# Nanobody design against an ADF-H domain-containing protein

Target, an ADF-H domain-containing protein from Naegleria: MSNIEEALKKLFSHKDDTKSVVFEWDHKNKVAIITHEGVNGLDDVRAHLDASKVMLALFAVKSIDKDDSVETQRTYYVQLPFVGVNVKPLLRRDLNSLRNAITNAVKSGLNVHVTMEITSVEDIKVDELEKRLLNACGSHKPKGFQW

Starting nanobody (both chains are numbered sequentially): QVQLVESGGGLVQAGGSLRLSCAASGNLYNLYSMGWYRQTPGSQRELVATIPSASSPYAGNTNYVDSVKGRFTISGDNAKNTVYLQMSSLKPEDTAVYYCNLLTYDPPFNAYDEYWGQGTQVTVSS

This is the structural model for those sequences.
Amino acid sequence: MSNIEEALKKLFSHKDDTKSVVFEWDHKNKVAIITHEGVNGLDDVRAHLDASKVMLALFAVKSIDKDDSVETQRTYYVQLPFVGVNVKPLLRRDLNSLRNAITNAVKSGLNVHVTMEITSVEDIKVDELEKRLLNACGSHKPKGFQW
Amino acid sequence: QVQLVESGGGLVQAGGSLRLSCAASGNLYNLYSMGWYRQTPGSQRELVATIPSASSPYAGNTNYVDSVKGRFTISGDNAKNTVYLQMSSLKPEDTAVYYCNLLTYDPPFNAYDEYWGQGTQVTVSS
């Protein structure tokens, strides 16, 4: 099992504490490499995006819905394909190579609820992510998300 | 809508026994496991025991935290949709609020749902 496949299995496992994985493309060697694995979800992603790199961030976020008798939590997965603003024009297509490498690393495919392409950390707006997550929920709309 | 009702907590002397129950009702789909967690003030909830559904990818043996092995037994009653925690040889460090937890999986959305009850207090006096 590759280190990429292992990291993705940890992220998607309900039993593992991993809540974020960040990948970058190594253009020289034509491979995806892991930049970060963490337990802090979106906060890890914000801390590890580099404006000079082509990256792919994945993280988990939970919705929380309480009533008088039960608290319900649902785990959602978000991917953020990222081309930093300082990436040379010829290297921007490396994003496709990175996405393909990560998608092909798991036999079942990469099952995420929201994909949002970004060019800077400032593009990560929690209110926009919540709108997209709510659209992915179908008829059951949670009352909030834990960021 | 899913509902969870925990019961069986209370005050007991060290060395004593209690049996916790969690009755689940409502539209439960693809139940993967039921279990018990506990929490003391100022700490995170910790796993106590889980019993997986036979049909889940987690199918296998029950799980216990090391500190309760040999003293606590988790079991299920499918006819009552209920999970139990038999607690024996109780120690003061077992004092906590005990929470019932369910894990379900929704394949169309590729999403896991966790359901948490309100909790039942267990107090073990010396």

All structures and binding outcomes here are computed predictions, not measurements.

## CDR3 along the target strand and around His14

Predicted binding after Tyr112Asn is far worse than that of the starting design, which remains the running best. In CDR3, Tyr112 rests against target His14 and shares a backbone hydrogen bond with target Thr75. The variant cannot be placed reliably, so the need for a larger side chain here is an inference.

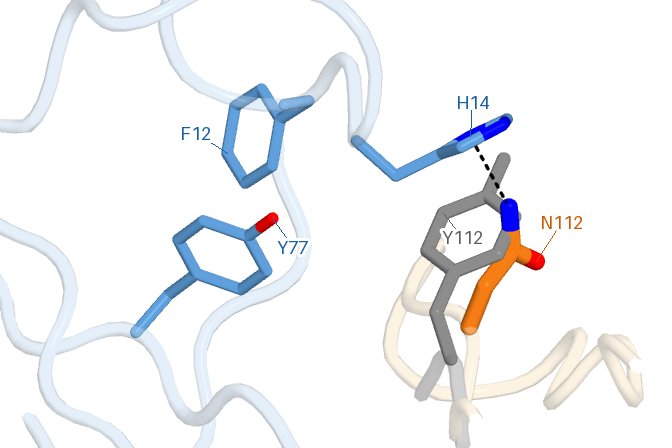
Tyr112Asn near target Phe12, His14 and Tyr77, with the old side chain gray, the new one orange and target residues blue. Only one of the repeated predictions is pictured each time, with dashes for its possible hydrogen bonds; the text counts only contacts that most of the models share.

The modelled grip of the Ala111Pro variant loosens sharply. Binder Ala111 sits against target Arg74, and with proline no dependable pose emerges. Proline restricts the backbone and may distort the loop where it meets the target strand.

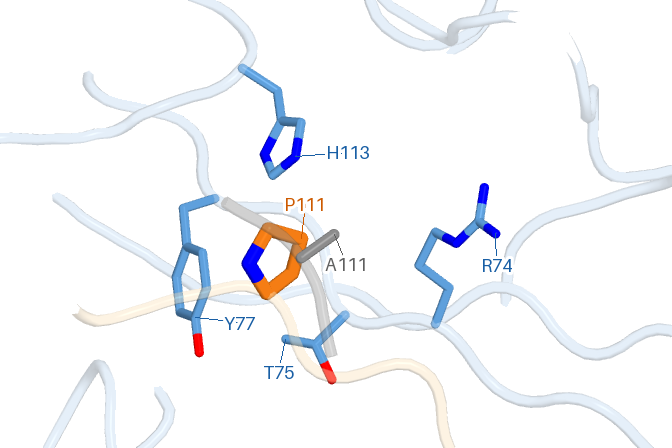
Ala111Pro beside target Arg74, Thr75, Tyr77 and His113.

The bottom line on Glu114Thr is essentially unchanged predicted binding. This CDR3 glutamate hydrogen-bonds to and leans on target His14 and forms a salt bridge with target Lys62. Threonine keeps only the backbone bond to target Gln73, and binder Trp116 stops packing against that residue. The glutamate side chain seems dispensable in this setting, but the mutation is not kept.

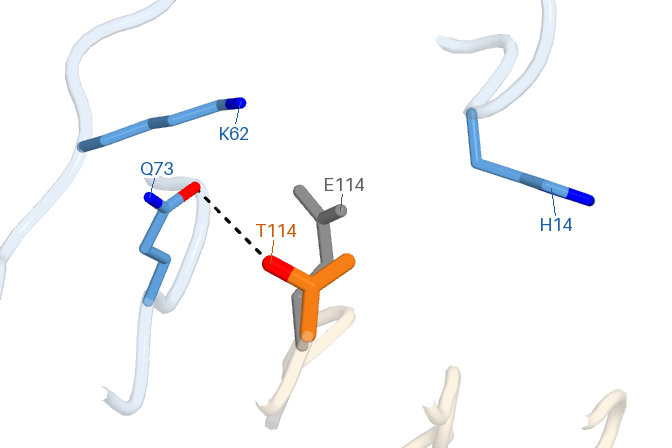
Glu114Thr with target His14, Lys62 and Gln73.

With Tyr58Leu in CDR2 and Leu103Ala in CDR3, the binder is expected to bind much as before, and neither is carried forward. Position 58 loses its contact with target Lys15, and the shortened residue 103 only grazes target His14. Binder Tyr32 gains packing and a hydrogen bond with that histidine, which may compensate.

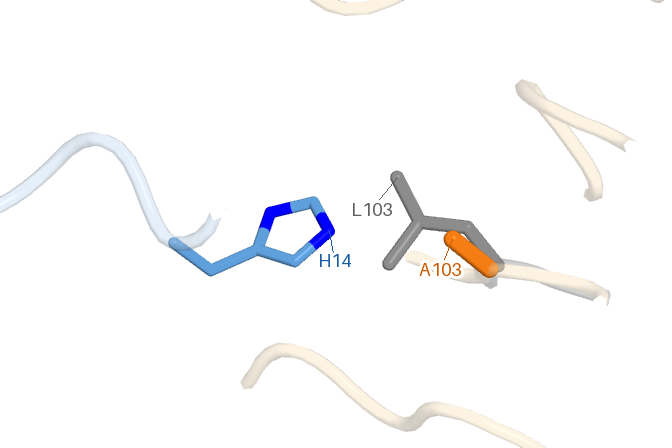
Leu103Ala next to target His14.

Tyr112Leu is a predicted loss for binding. Leucine still lies against target His14, but the backbone bond to target Thr75 disappears, and contacts shift at binder Asp106 and Asn110. The loss is milder than with asparagine, suggesting that nonpolar bulk does part of the aromatic ring's job.

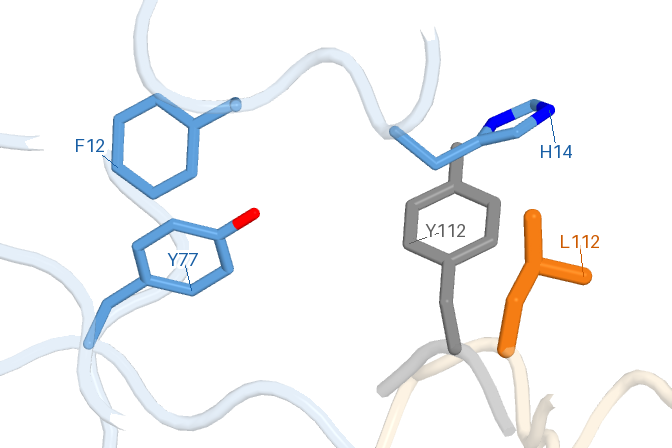
Tyr112Leu among target Phe12, His14 and Tyr77.

## The surface from target Val70 to Arg74

The Asp106Tyr form of the binder is predicted to grip about as tightly as the running best. The CDR3 aspartate forms a salt bridge with target Arg74, whereas tyrosine finds no lasting contact. Binder Asp113 also pairs with that arginine, perhaps making this bridge redundant. Asp106 stays.

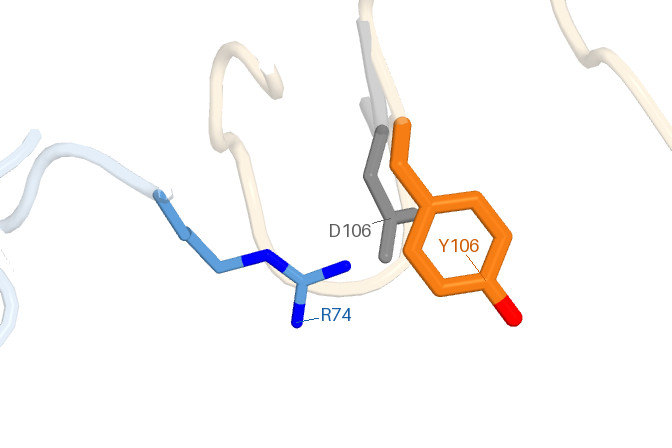
Asp106Tyr near target Arg74.

Computed binding after Ala111Pro with Tyr115Phe is far worse than that of the running best. The original CDR3 residues lie against the target, alanine on Arg74 and tyrosine on Val70 and Thr72, while the variant has no trustworthy pose. Proline alone already causes a large loss, so this design says little about phenylalanine.

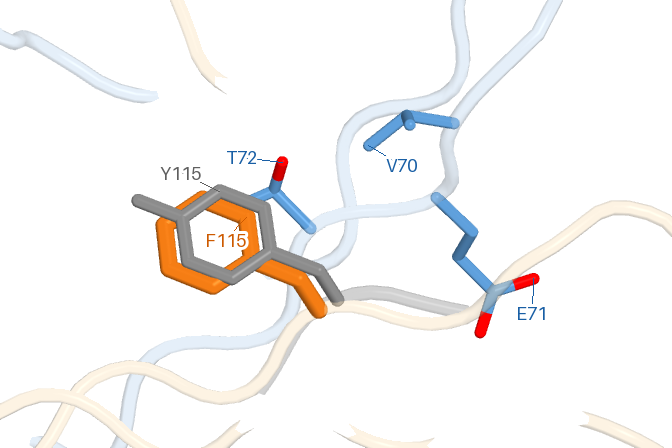
Tyr115Phe from the paired mutations, with target Val70, Glu71 and Thr72.

The predicted grip of the Tyr115Gly variant weakens greatly, and its position on the target is uncertain. Glycine removes the ring covering target Val70 and Thr72 and makes the backbone more flexible. Either could unsettle the strand pairing on both sides of it.

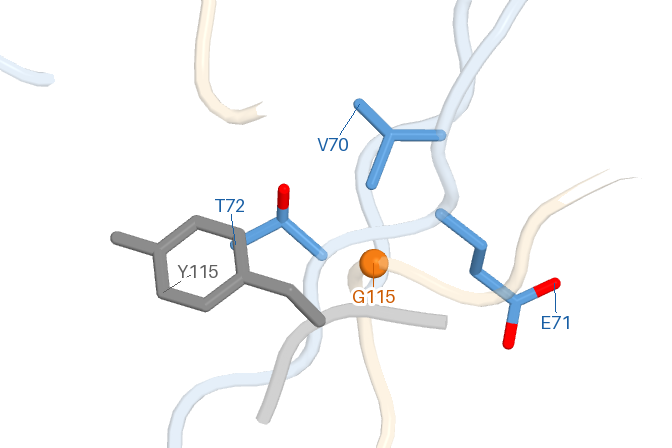
Tyr115Gly laid onto the earlier design's pose, by target Val70, Glu71 and Thr72.

For Tyr115Phe alone, the verdict is little change in predicted binding. Phenylalanine covers target Val70 and Thr72 as tyrosine does, so the ring appears to matter and the hydroxyl does not. The starting design is still the running best.

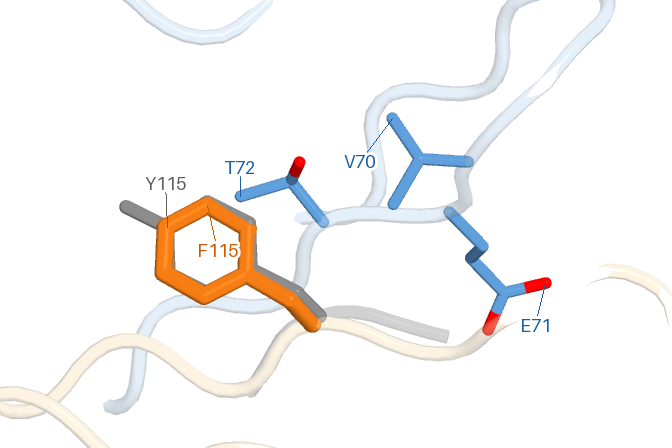
Tyr115Phe against target Val70, Glu71 and Thr72.

## CDR3 near target Cys137

With Phe109Met, the binder is predicted to bind more avidly, and this design becomes the running best. Methionine keeps the backbone hydrogen bond to target His113 and the packing against target Cys137, but drops the contact with target Gly138. No new contact explains the gain, although a flexible nonpolar chain may fit more easily than a rigid ring.

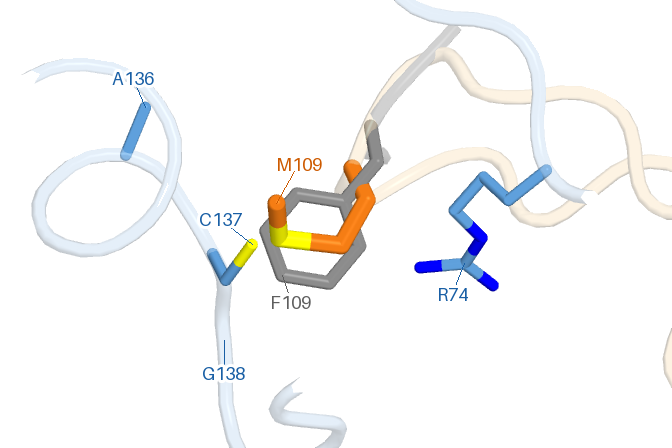
Phe109Met with target Arg74, Ala136, Cys137 and Gly138.

Met109Pro is a large loss for modelled binding and leaves no well-defined complex. Proline removes the side chain that reaches target Cys137, and it may bend the backbone away from its hydrogen bond with target His113. Met109 is retained.

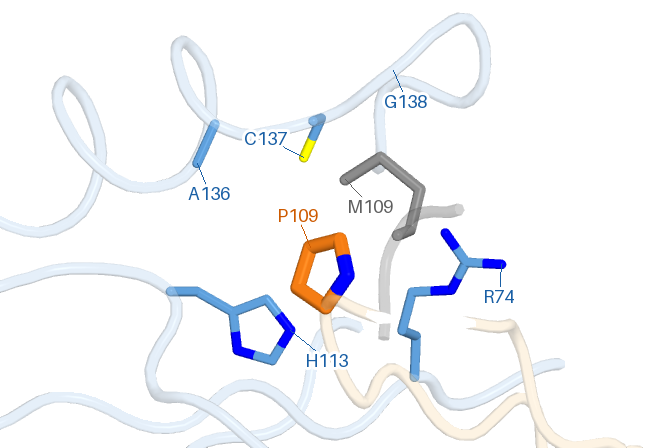
Met109Pro overlaid on the earlier design's pose, near target Arg74, His113 and Cys137.

## Around target Lys15 and Lys62

The form carrying Tyr58Trp and Leu103Asp is predicted to grip more tightly, and both mutations join the running best. Binder Tyr58 only brushes target Lys15, and tryptophan makes no stable contact. Position 103 trades packing on target His14 for a salt bridge with target Lys15, which also gains hydrogen bonds from binder Tyr37 and Asn101.

The gain comes despite lost backbone bonds from binder Asn110 to target His113 and from binder Tyr112 to target Thr75. Surrounding the positive lysine with an acid and polar partners is the likeliest explanation, but neither mutation is tested alone.

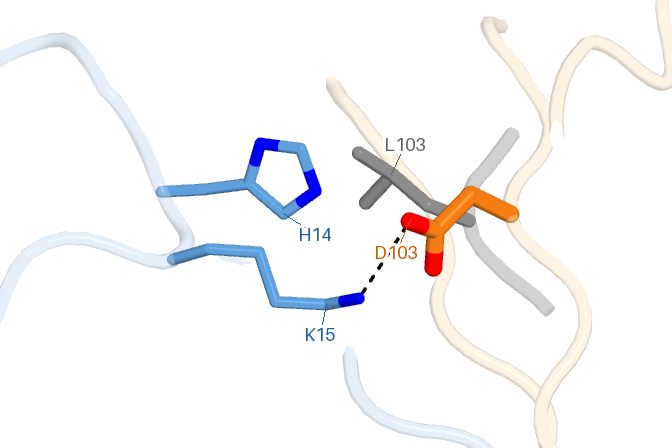
Leu103Asp beside target His14 and Lys15.

Predicted binding after Asp113Ala with Glu114Asn falls far below that of the running best. Alanine still touches target Arg74 and asparagine keeps the backbone bond to target Gln73, but the salt bridges to target Arg74 and Lys62 vanish. Position 114 also leaves target His14 and Lys15, and binder Tyr37 and Asn101 release Lys15. Removing negative charge from this basic surface probably hurts, though the cost cannot be divided between the mutations.

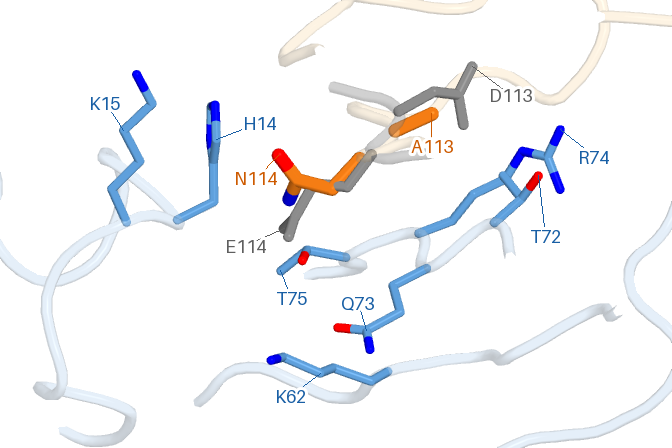
Asp113Ala and Glu114Asn with target His14, Lys15, Lys62, Gln73 and Arg74.

The computed grip of the Glu114Asp variant loosens. Aspartate forms salt bridges with target Lys15 and Lys62 and keeps the bond to target Gln73, while binder Tyr112 regains its bond to target Thr75. The shorter chain does lose packing on target His14 and Lys15. Yet threonine gives up side-chain contacts harmlessly in the starting design, so either the context has changed or the contacts miss the cause.

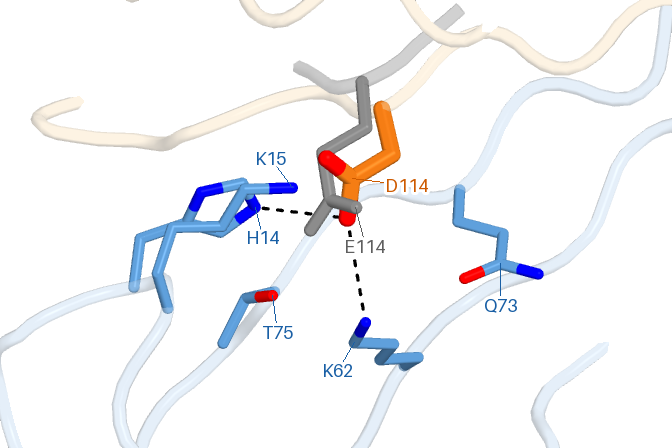
Glu114Asp among target His14, Lys15, Lys62, Gln73 and Thr75.

## CDR3 at target Asn111 and His113

The upshot of Asn110His is improved predicted binding and a new running best. Histidine gives up asparagine's hydrogen bond to target Asn111 but still packs against it. Backbone bonds return between position 110 and target His113 and between binder Tyr112 and target Thr75, suggesting that the ring seats the loop better.

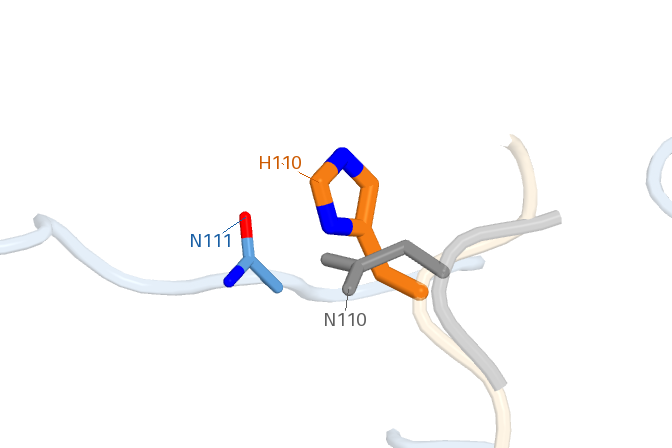
Asn110His next to target Asn111.

With His110Gly, the binder is expected to bind less avidly, so histidine stays. Glycine makes a backbone bond to target Asn111 but loses the packing there and the bond to target His113. Binder Tyr32 also loses its hydrogen bond to target His14. A side chain at 110 probably helps hold the loop's shape.

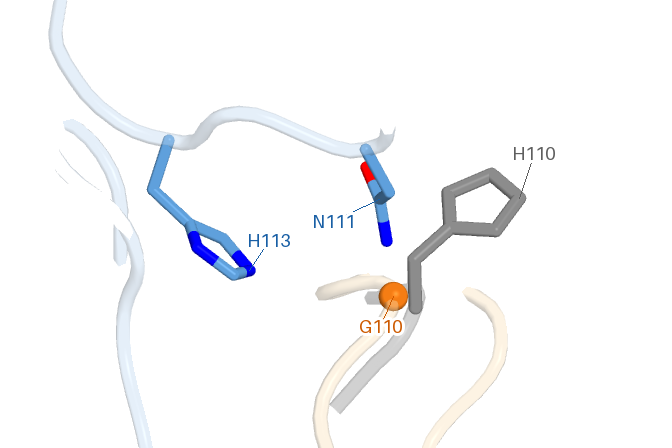
His110Gly with target Asn111 and His113.

## The strand pairing and CDR1

Glu114Asn with Tyr115Met is a heavy predicted loss for binding. The mutations remove the charge facing target Lys62 and the ring over target Val70 and Thr72. With no reliable pose, the new contacts are unknown, and either change could be responsible.

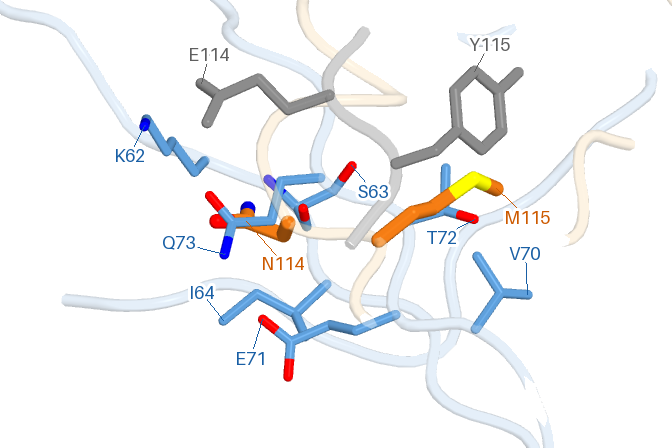
Glu114Asn and Tyr115Met placed on the earlier design's pose, near target Lys62, Val70, Thr72 and Gln73.

The form with Ser33Thr and Glu114Asn is predicted to grip far less tightly and has no settled placement. Ser33, in CDR1, makes no persistent target contact, whereas Glu114 engages target His14, Lys15, Lys62 and Gln73. Every design containing Glu114Asn fares badly, which casts suspicion on it, although it never appears alone.

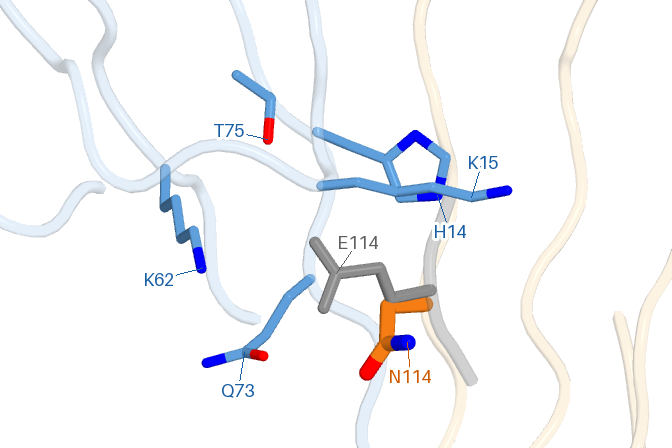
Glu114Asn beside target His14, Lys15, Lys62, Gln73 and Thr75.

## The whole interface

The best design carries Tyr58Trp, Leu103Asp, Phe109Met and Asn110His. It is predicted to bind far better than the starting design, with a confidently modelled interface.

Its sequence is: QVQLVESGGGLVQAGGSLRLSCAASGNLYNLYSMGWYRQTPGSQRELVATIPSASSPWAGNTNYVDSVKGRFTISGDNAKNTVYLQMSSLKPEDTAVYYCNLDTYDPPMHAYDEYWGQGTQVTVSS

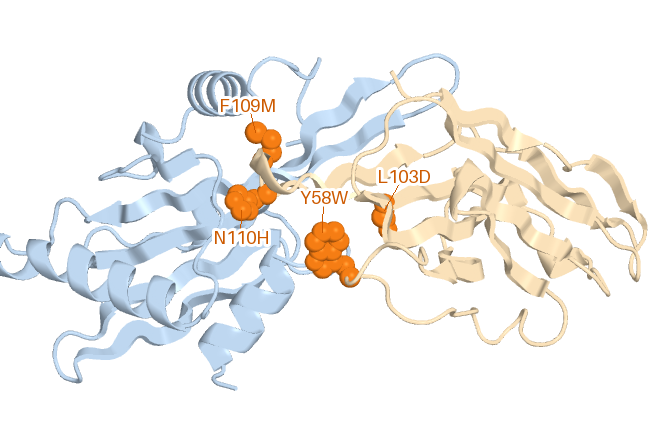
The final complex, with the target pale blue, the binder pale orange and side chains that differ from the start as orange spheres.

The predictions favor a binder whose backbone at Tyr112, Glu114 and Trp116 pairs with target Thr75, Gln73 and Glu71, respectively. Aromatic side chains support this pairing, with tyrosine at 112 against target His14 and tyrosine or phenylalanine at 115 over target Val70 and Thr72. Earlier in CDR3, they favor flexible methionine at 109 by target Cys137 and histidine at 110 by target Asn111.

They also favor acids facing the target's basic residues: binder Asp113 at Arg74, Glu114 at Lys62, and Asp103 at Lys15 with support from binder Tyr37 and Asn101. Much of that evidence comes from paired mutations, and not every salt bridge matters, since the starting design tolerates Asp106Tyr and Glu114Thr.

The predictions argue against proline at binder positions 109 and 111, glycine at 110 and 115, and asparagine or leucine at 112. Once the polar cluster around target Lys15 is present, they also disfavor shortening binder Glu114 to aspartate and, less certainly, replacing it with asparagine.